The target is a winged helix-turn-helix transcriptional regulator from Micrococcales.

Target sequence: MLVLLALGERSRRWGELRREVEGISEKMLASTLRTLADDGLVLREAQPTIPPRVDYRLTELGHEVSARLVPLMDLVMDVTEDTSPLASRRP

Starting nanobody, numbered sequentially rather than by an antibody scheme: QVQLQESGGGLVQAGGSLRLSCAASGQTFSIEEMGWFRQAPGKEREFVALINLGSGITYYADSVQGRFTISRDNAETTVYLQMNSLKPEDTAVYYCAATVVIGGMSEEDVDYWGQGTQVTVSS

Predicted structure:
Amino acid sequence: MLVLLALGERSRRWGELRREVEGISEKMLASTLRTLADDGLVLREAQPTIPPRVDYRLTELGHEVSARLVPLMDLVMDVTEDTSPLASRRP
Amino acid sequence: QVQLQESGGGLVQAGGSLRLSCAASGQTFSIEEMGWFRQAPGKEREFVALINLGSGITYYADSVQGRFTISRDNAETTVYLQMNSLKPEDTAVYYCAATVVIGGMSEEDVDYWGQGTQVTVSS
Repeated sequence: MLVLLALGERSRRWGELRREVEGISEKMLASTLRTLADDGLVLREAQPTIPPRVDYRLTELGHEVSARLVPLMDLVMDVTEDTSPLASRRP
Repeated sequence: QVQLQESGGGLVQAGGSLRLSCAASGQTFSIEEMGWFRQAPGKEREFVALINLGSGITYYADSVQGRFTISRDNAETTVYLQMNSLKPEDTAVYYCAATVVIGGMSEEDVDYWGQGTQVTVSS
């Protein structure tokens, strides 16, 4: 996932991420970041500037996922979570 | 997408007041913050004020603190900038700005810009 790779190098400001992750809308990027934060892979940090700004960075789990190449981690997670017919039955 | 339309600019004497409006249209449900920037001739665009549309919390540049007030109309996704005690230094094109994240009102991070409205303060 391009968002995890972009954050693996360093924390990034909202606008940096928007420019780095091409091909998706700002709405979709904001939604993706919220999902990654809810899943514990990304941390949103508010900076005490004027105007305030938000930076995004990987959590320890996020770094582990990013470092192991997302496709390989996805495969391992699918196997350990048992991507069974039950999961696919629930579209 | 989102379109922003400013209004209310014009010519005013020093010490006077103006009220700017910015109406957002389109997919406005995703907007988290709105605010104002300004650009004087030959200068870089600078932050003026912002408001969080959900919480109502506001922030101001030091140069306008105490003189300008940003406010919102939640029903219409519209923000206002009340500018009092205007000085010739306030002369600039004022731009409405909007973002889809909280904390995205740094100039490089703004998602949507208006076309700008001229404010001229004569001495």

All structures and binding effects described here are computed predictions, not laboratory measurements.

## Step 1: All three loops

What does F29A/E32F/Y59G/G104P, spread over the binder's three CDR loops, do to the starting design?

Prediction: Binding is greatly reduced, and no reliable bound structure emerges. Glycine removes the ring that binder Y59 rests against target P52, while proline restricts the CDR3 backbone. Either could matter, but neither can be separated from the CDR1 changes.

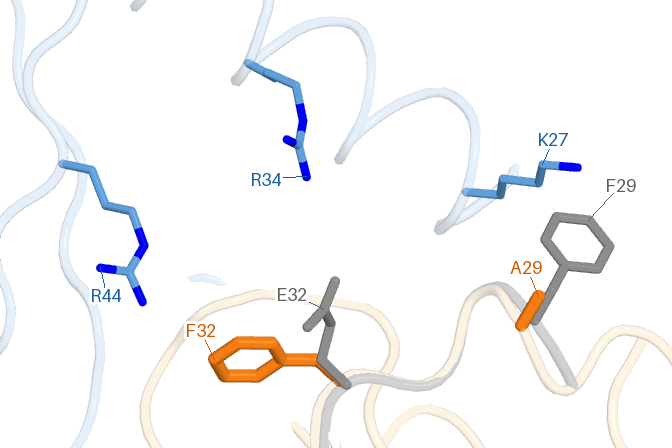
E32F and F29A overlaid on the earlier pose near target K27, R34 and R44, with old side chains gray, new ones orange and target residues blue. Dashes in these pictures mark polar contacts in a single prediction; the discussion ignores those that don't recur across predictions.

## Step 2: Positions 59, 103, 109 and 112

How does the starting design respond to Y59F/G103S/D109L/Y112R in CDR2 and CDR3?

Prediction: Expected affinity falls sharply, leaving the pose uncertain. Leucine cannot keep binder D109's salt bridge to target R13, and arginine replaces a tyrosine that hydrogen-bonds to target E26. Both are plausible causes.

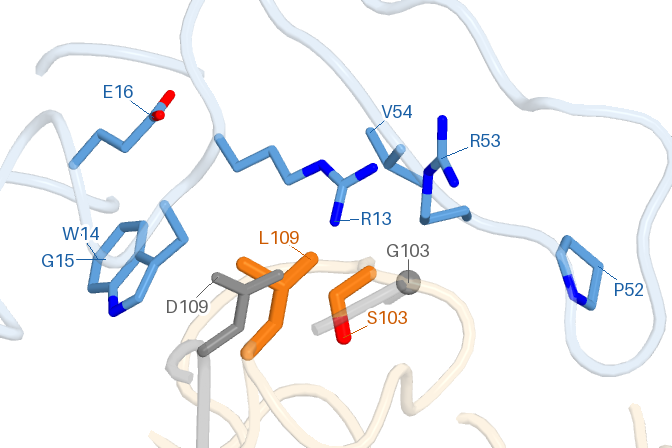
D109L and G103S, with target R13, W14, G15 and V54.

## Step 3: Positions 59 and 106

What happens with Y59T/S106Y, in CDR2 and CDR3?

Prediction: Binding is improved, and this becomes the current lead. Where serine only grazed the target, binder Y106 lies against target P51 and R53 and hydrogen-bonds to T49 and the P51 backbone. That may outweigh the lighter contact of binder T59 and the loss of binder G103's backbone hydrogen bond, although the two changes arrive together.

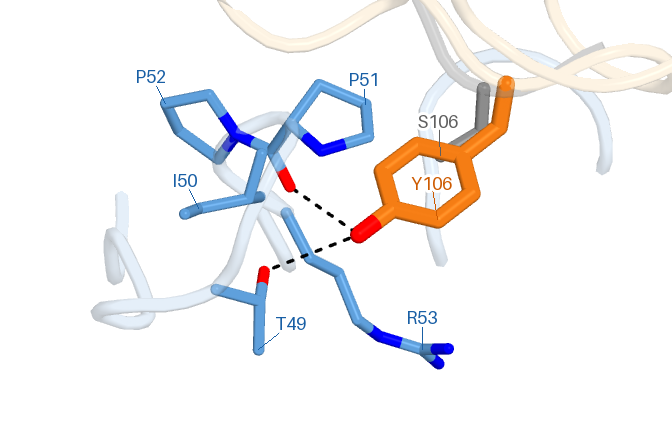
S106Y beside target T49, P51 and R53.

## Step 4: Positions 50 and 101

How does the current lead take L50E/V101F, again in CDR2 and CDR3?

Prediction: The pair is expected to reduce affinity greatly, with no dependable pose. Binder V101 fits against target W14 and A30, where phenylalanine may be too large. Glutamate also puts a charge near the target's nonpolar P51 and P52.

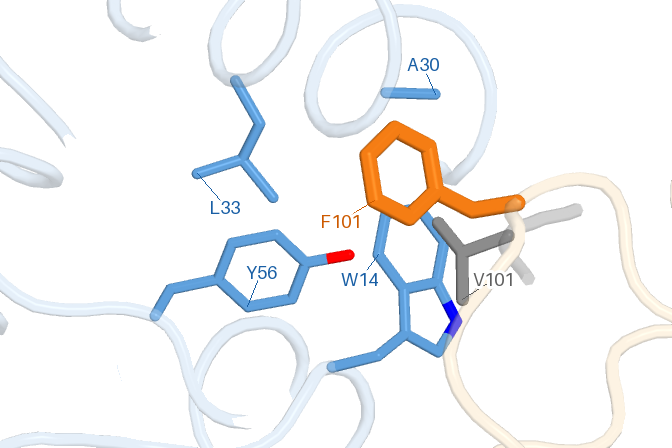
V101F among target W14, A30, L33 and Y56.

## Step 5: Position 100

What does an aromatic ring do in CDR3, with V100F?

Prediction: Binding is reduced. Phenylalanine touches target W14 and E26 as valine did, but binder Y112 loses its hydrogen bond to E26, and binder D111 now sits near that same negative charge. The larger side chain seems to disturb its neighbors.

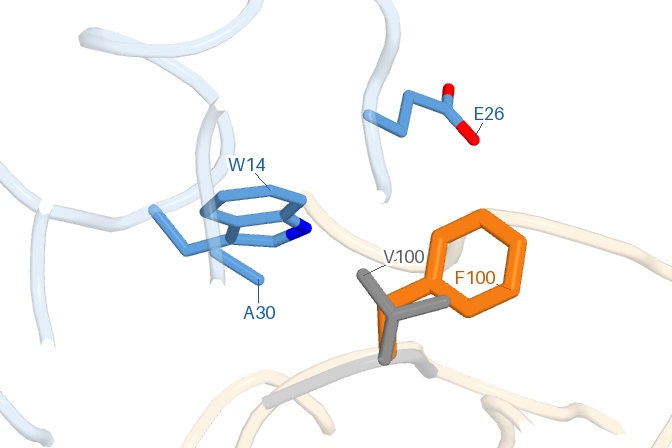
V100F with target W14, E26 and A30.

## Step 6: Positions 100 and 109

What if two CDR3 side chains each grow by one carbon, through V100I/D109E?

Prediction: These changes are expected to reduce affinity. Isoleucine additionally reaches target A30. Glutamate keeps the salt bridge to target R13, but the hydrogen bonds from position 109 to target G15 and R18 disappear, as does the one from binder D111 to target W14. Length may matter here as well as charge, though neither change is tested alone.

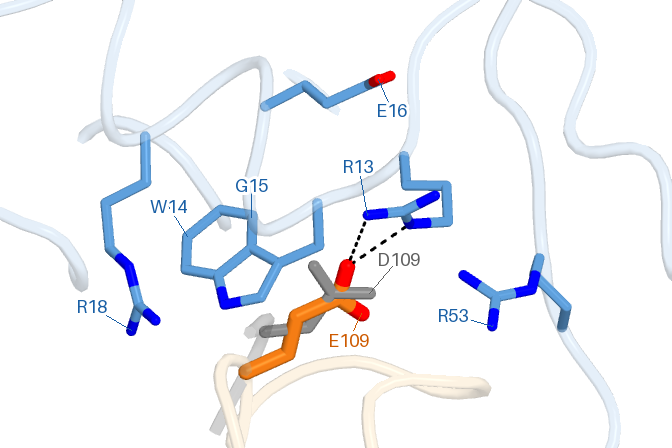
D109E with target R13, G15 and R18.

## Step 7: Position 104

What comes of adding a methyl group to CDR3 with G104A?

Prediction: Binding is improved, so A104 joins the current lead. Glycine made no lasting contact, whereas alanine nestles against target W14, and binder G103 regains its backbone hydrogen bond to target V54. Alanine probably helps by covering some of the tryptophan ring and making the loop less flexible.

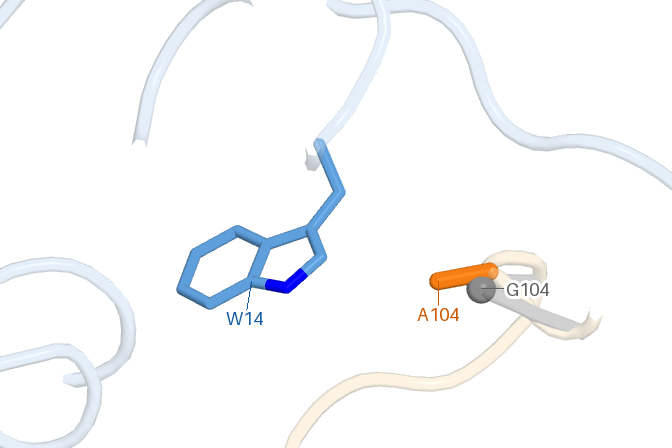
G104A beside target W14.

## Step 8: Positions 29, 30, 54 and 106

How does F29S/S30I/G54S/Y106Q, spanning all three CDRs, compare?

Prediction: Binding is essentially unchanged, and the current lead stays. Binder Q106 keeps tyrosine's contacts with target P51 and R53, and trades the hydrogen bond to T49 for others to R13 and the P52 backbone. In CDR1, S29 lets go of target K27 while I30 touches it. Gains and losses may cancel.

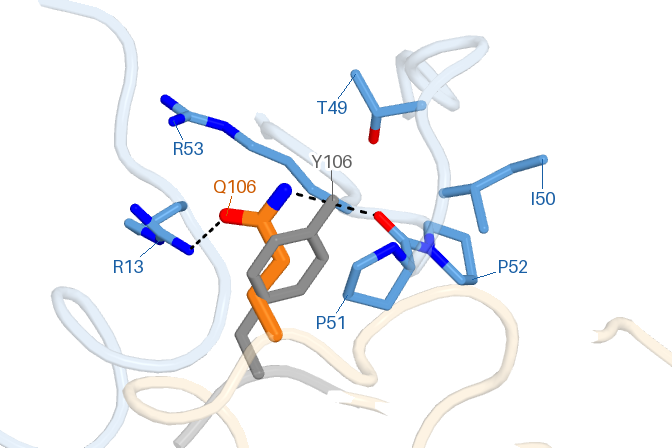
Y106Q with target R13, T49, P51, P52 and R53.

## Step 9: Positions 31 and 108

What is the effect of I31L/E108W, in CDR1 and CDR3?

Prediction: Modelled binding drops steeply, without a credible complex. Binder I31 has no stable target contact, while the backbone of binder E108 hydrogen-bonds to target R18 and R19. Tryptophan might displace that backbone, and it removes a negative charge beside an arginine-rich surface.

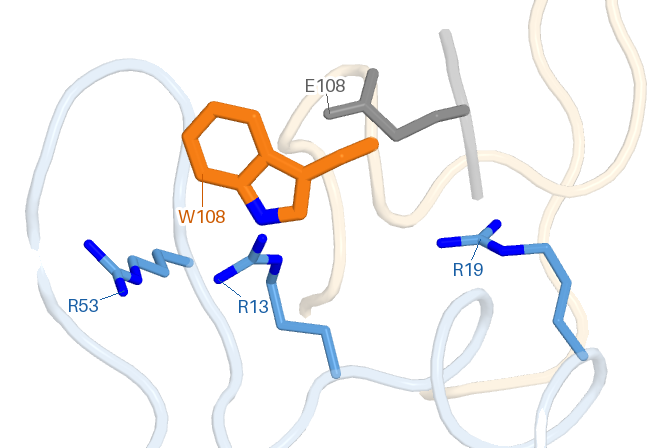
E108W near target R13, R19 and R53.

## Step 10: Positions 59, 106, 108 and 109

Where does T59D/Y106H/E108D/D109L, in CDR2 and CDR3, take the design?

Prediction: Binding is strongly reduced, and the nanobody cannot be placed reliably. As in step 2, leucine removes the charge that pairs with target R13. The other changes may also disrupt contacts around target P51 and R19.

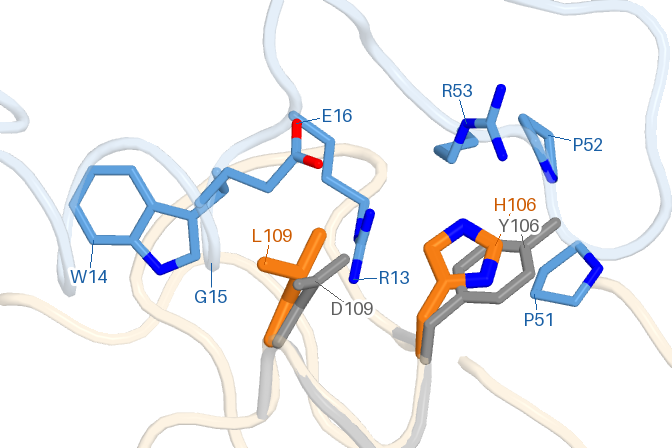
D109L and Y106H overlaid on the earlier pose, with target R13, G15, P51 and R53.

## Step 11: Positions 29, 103, 111 and 112

What follows from F29W/G103V/D111W/Y112R, in CDR1 and CDR3?

Prediction: A large loss of affinity is expected, with no clear binding mode. Binder D111 forms a salt bridge with target R18 and accepts a hydrogen bond from W14, and tryptophan can do neither. Valine may also crowd the spot where binder G103 meets the backbone of target V54.

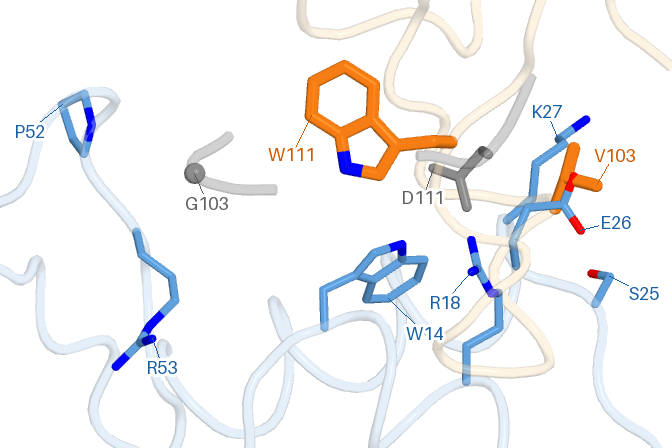
D111W and G103V overlaid on the earlier pose, with target W14, R18, E26 and R53.

## Step 12: Position 59

What does restoring the original CDR2 tyrosine, T59Y, do?

Prediction: Binding stays about level, and the current lead keeps T59. Threonine touches target P51 and P52, and tyrosine only P52. This tolerance suggests that the gain in step 3 owed more to S106Y.

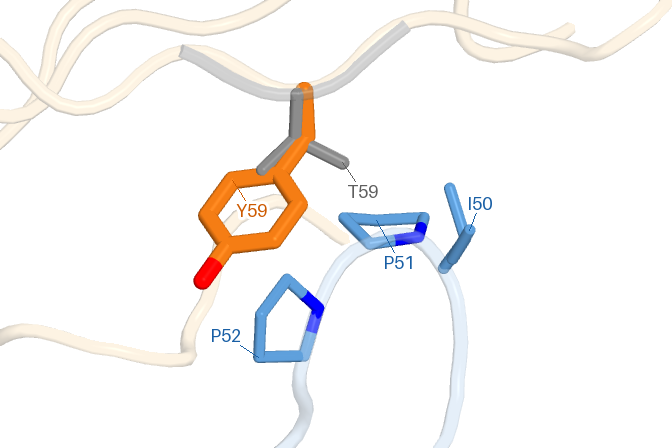
T59Y beside target I50, P51 and P52.

## Step 13: Valine at 102

Does trimming a CDR3 side chain with I102V make a difference?

Prediction: Expected affinity is about the same, so I102 stays. Both side chains only brush target R44, V54 and Y56, which probably leaves the extra carbon little to do.

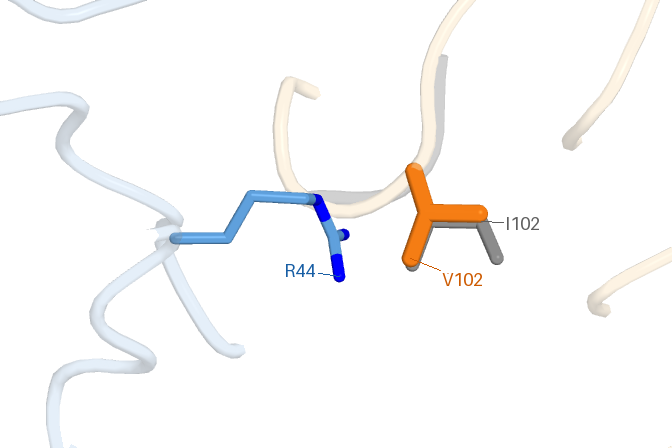
I102V near target R44.

## Step 14: Positions 100 and 109 to 111

How does CDR3 handle V100S/D109Y/V110P/D111E?

Prediction: Binding is greatly reduced, and the pose is unresolved. Tyrosine gives up the salt bridge to target R13. Proline and the longer glutamate could also reshape the stretch that holds target R18, but the individual effects are unknown.

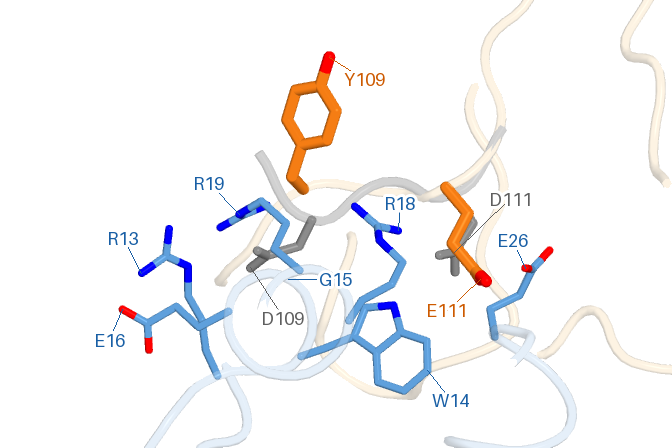
D109Y and D111E overlaid on the earlier pose, with target R13, W14, R18 and E26.

## Step 15: Leucine at 102

What about moving a side-chain branch in CDR3 with I102L?

Prediction: This is expected to reduce affinity. Binder L102 gains a backbone hydrogen bond to target R44, but binder Y106 loses its bond to target T49, and CDR2 contacts shift off target P51. Since valine is tolerated, this position may prefer branching next to the backbone, which valine and isoleucine share.

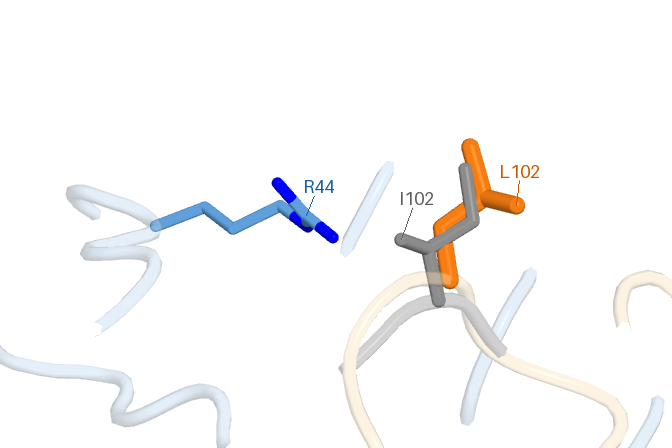
I102L near target R44.

## Step 16: Positions 30, 102, 109 and 112

What results from S30R/I102N/D109W/Y112F, in CDR1 and CDR3?

Prediction: Computed binding is far weaker, with no trustworthy structure. The changes remove the charge facing target R13 and the tyrosine hydroxyl near target E26, and put a positive charge beside target K27. Any of these could contribute.

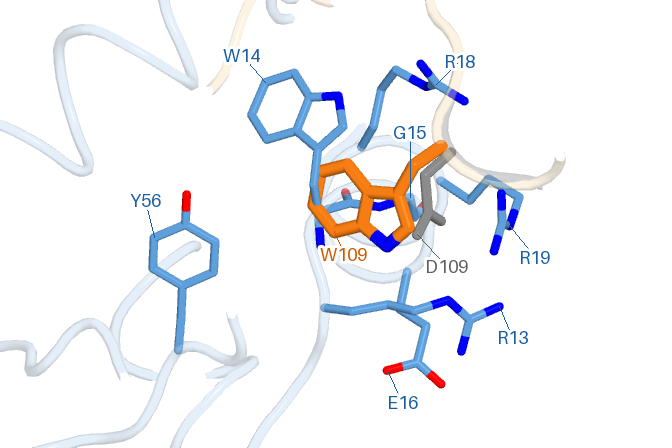
D109W overlaid on the earlier pose, with target R13, W14, G15 and R18.

## Step 17: Positions 29, 30, 52 and 100

How does F29S/S30Y/N52E/V100P, across all three CDRs, fare?

Prediction: The set is expected to enhance affinity and becomes the current lead. Binder P100 keeps valine's contacts with target W14 and E26 and adds A30, while binder D111 settles against target R18 and E26. Binder Y30 lies along target K27, but S29 and E52 make no lasting contact. Proline may steady CDR3, though no single change can take the credit.

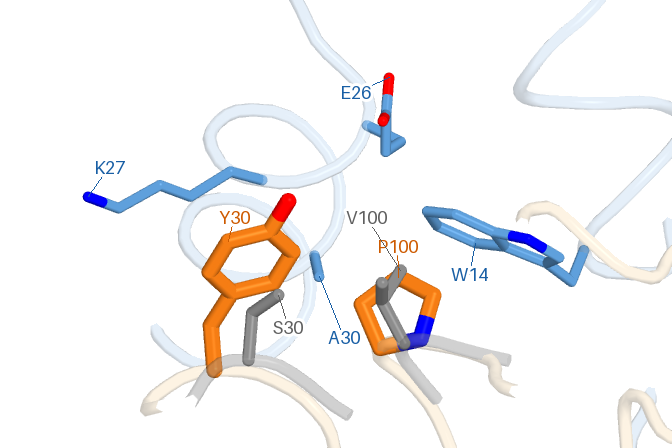
V100P and S30Y with target W14, E26, K27 and A30.

## What this target wants

The best design carries F29S/S30Y/N52E/Y59T/V100P/G104A/S106Y. Its predicted binding is greatly improved over the start, and its interface is modelled with moderate confidence.

Final sequence: QVQLQESGGGLVQAGGSLRLSCAASGQTSYIEEMGWFRQAPGKEREFVALIELGSGITTYADSVQGRFTISRDNAETTVYLQMNSLKPEDTAVYYCAATPVIGAMYEEDVDYWGQGTQVTVSS

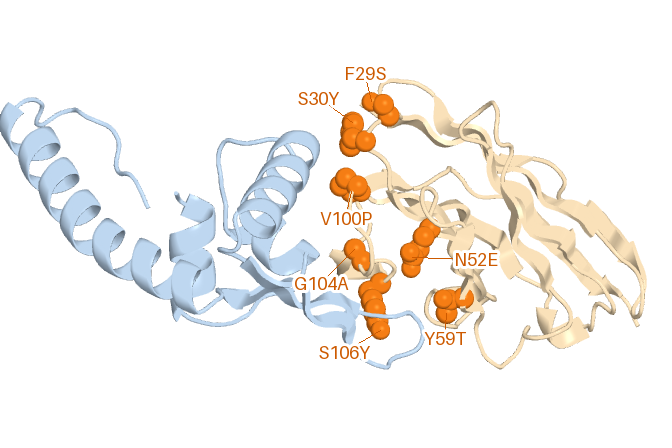
The final complex, with the target pale blue, the binder pale orange and side chains that differ from the start as orange spheres.

The predictions favor an interface carried by CDR3, with an acidic stretch facing the target's arginines. Binder E108 and D109 pair with target R13, binder D111 pairs with target R18, and the backbone of this stretch holds R18 and R19. Every variant that replaces one of these acids fares worse, though always alongside other changes.

Around target W14, the models prefer compact nonpolar side chains: binder P100, V101 and A104, of which only alanine's benefit is shown alone. The target's T49 to R53 segment suits a residue at binder position 106 that offers both surface contact and hydrogen bonds, such as tyrosine or possibly glutamine. Position 102 accepts isoleucine or valine, and position 59 threonine or tyrosine.

The predictions argue against phenylalanine at 100 and leucine at 102. Less directly, they discourage bulk at 101, loss of the CDR3 acids, and replacing binder G103 or Y112, which hydrogen-bond to target V54 and E26 respectively.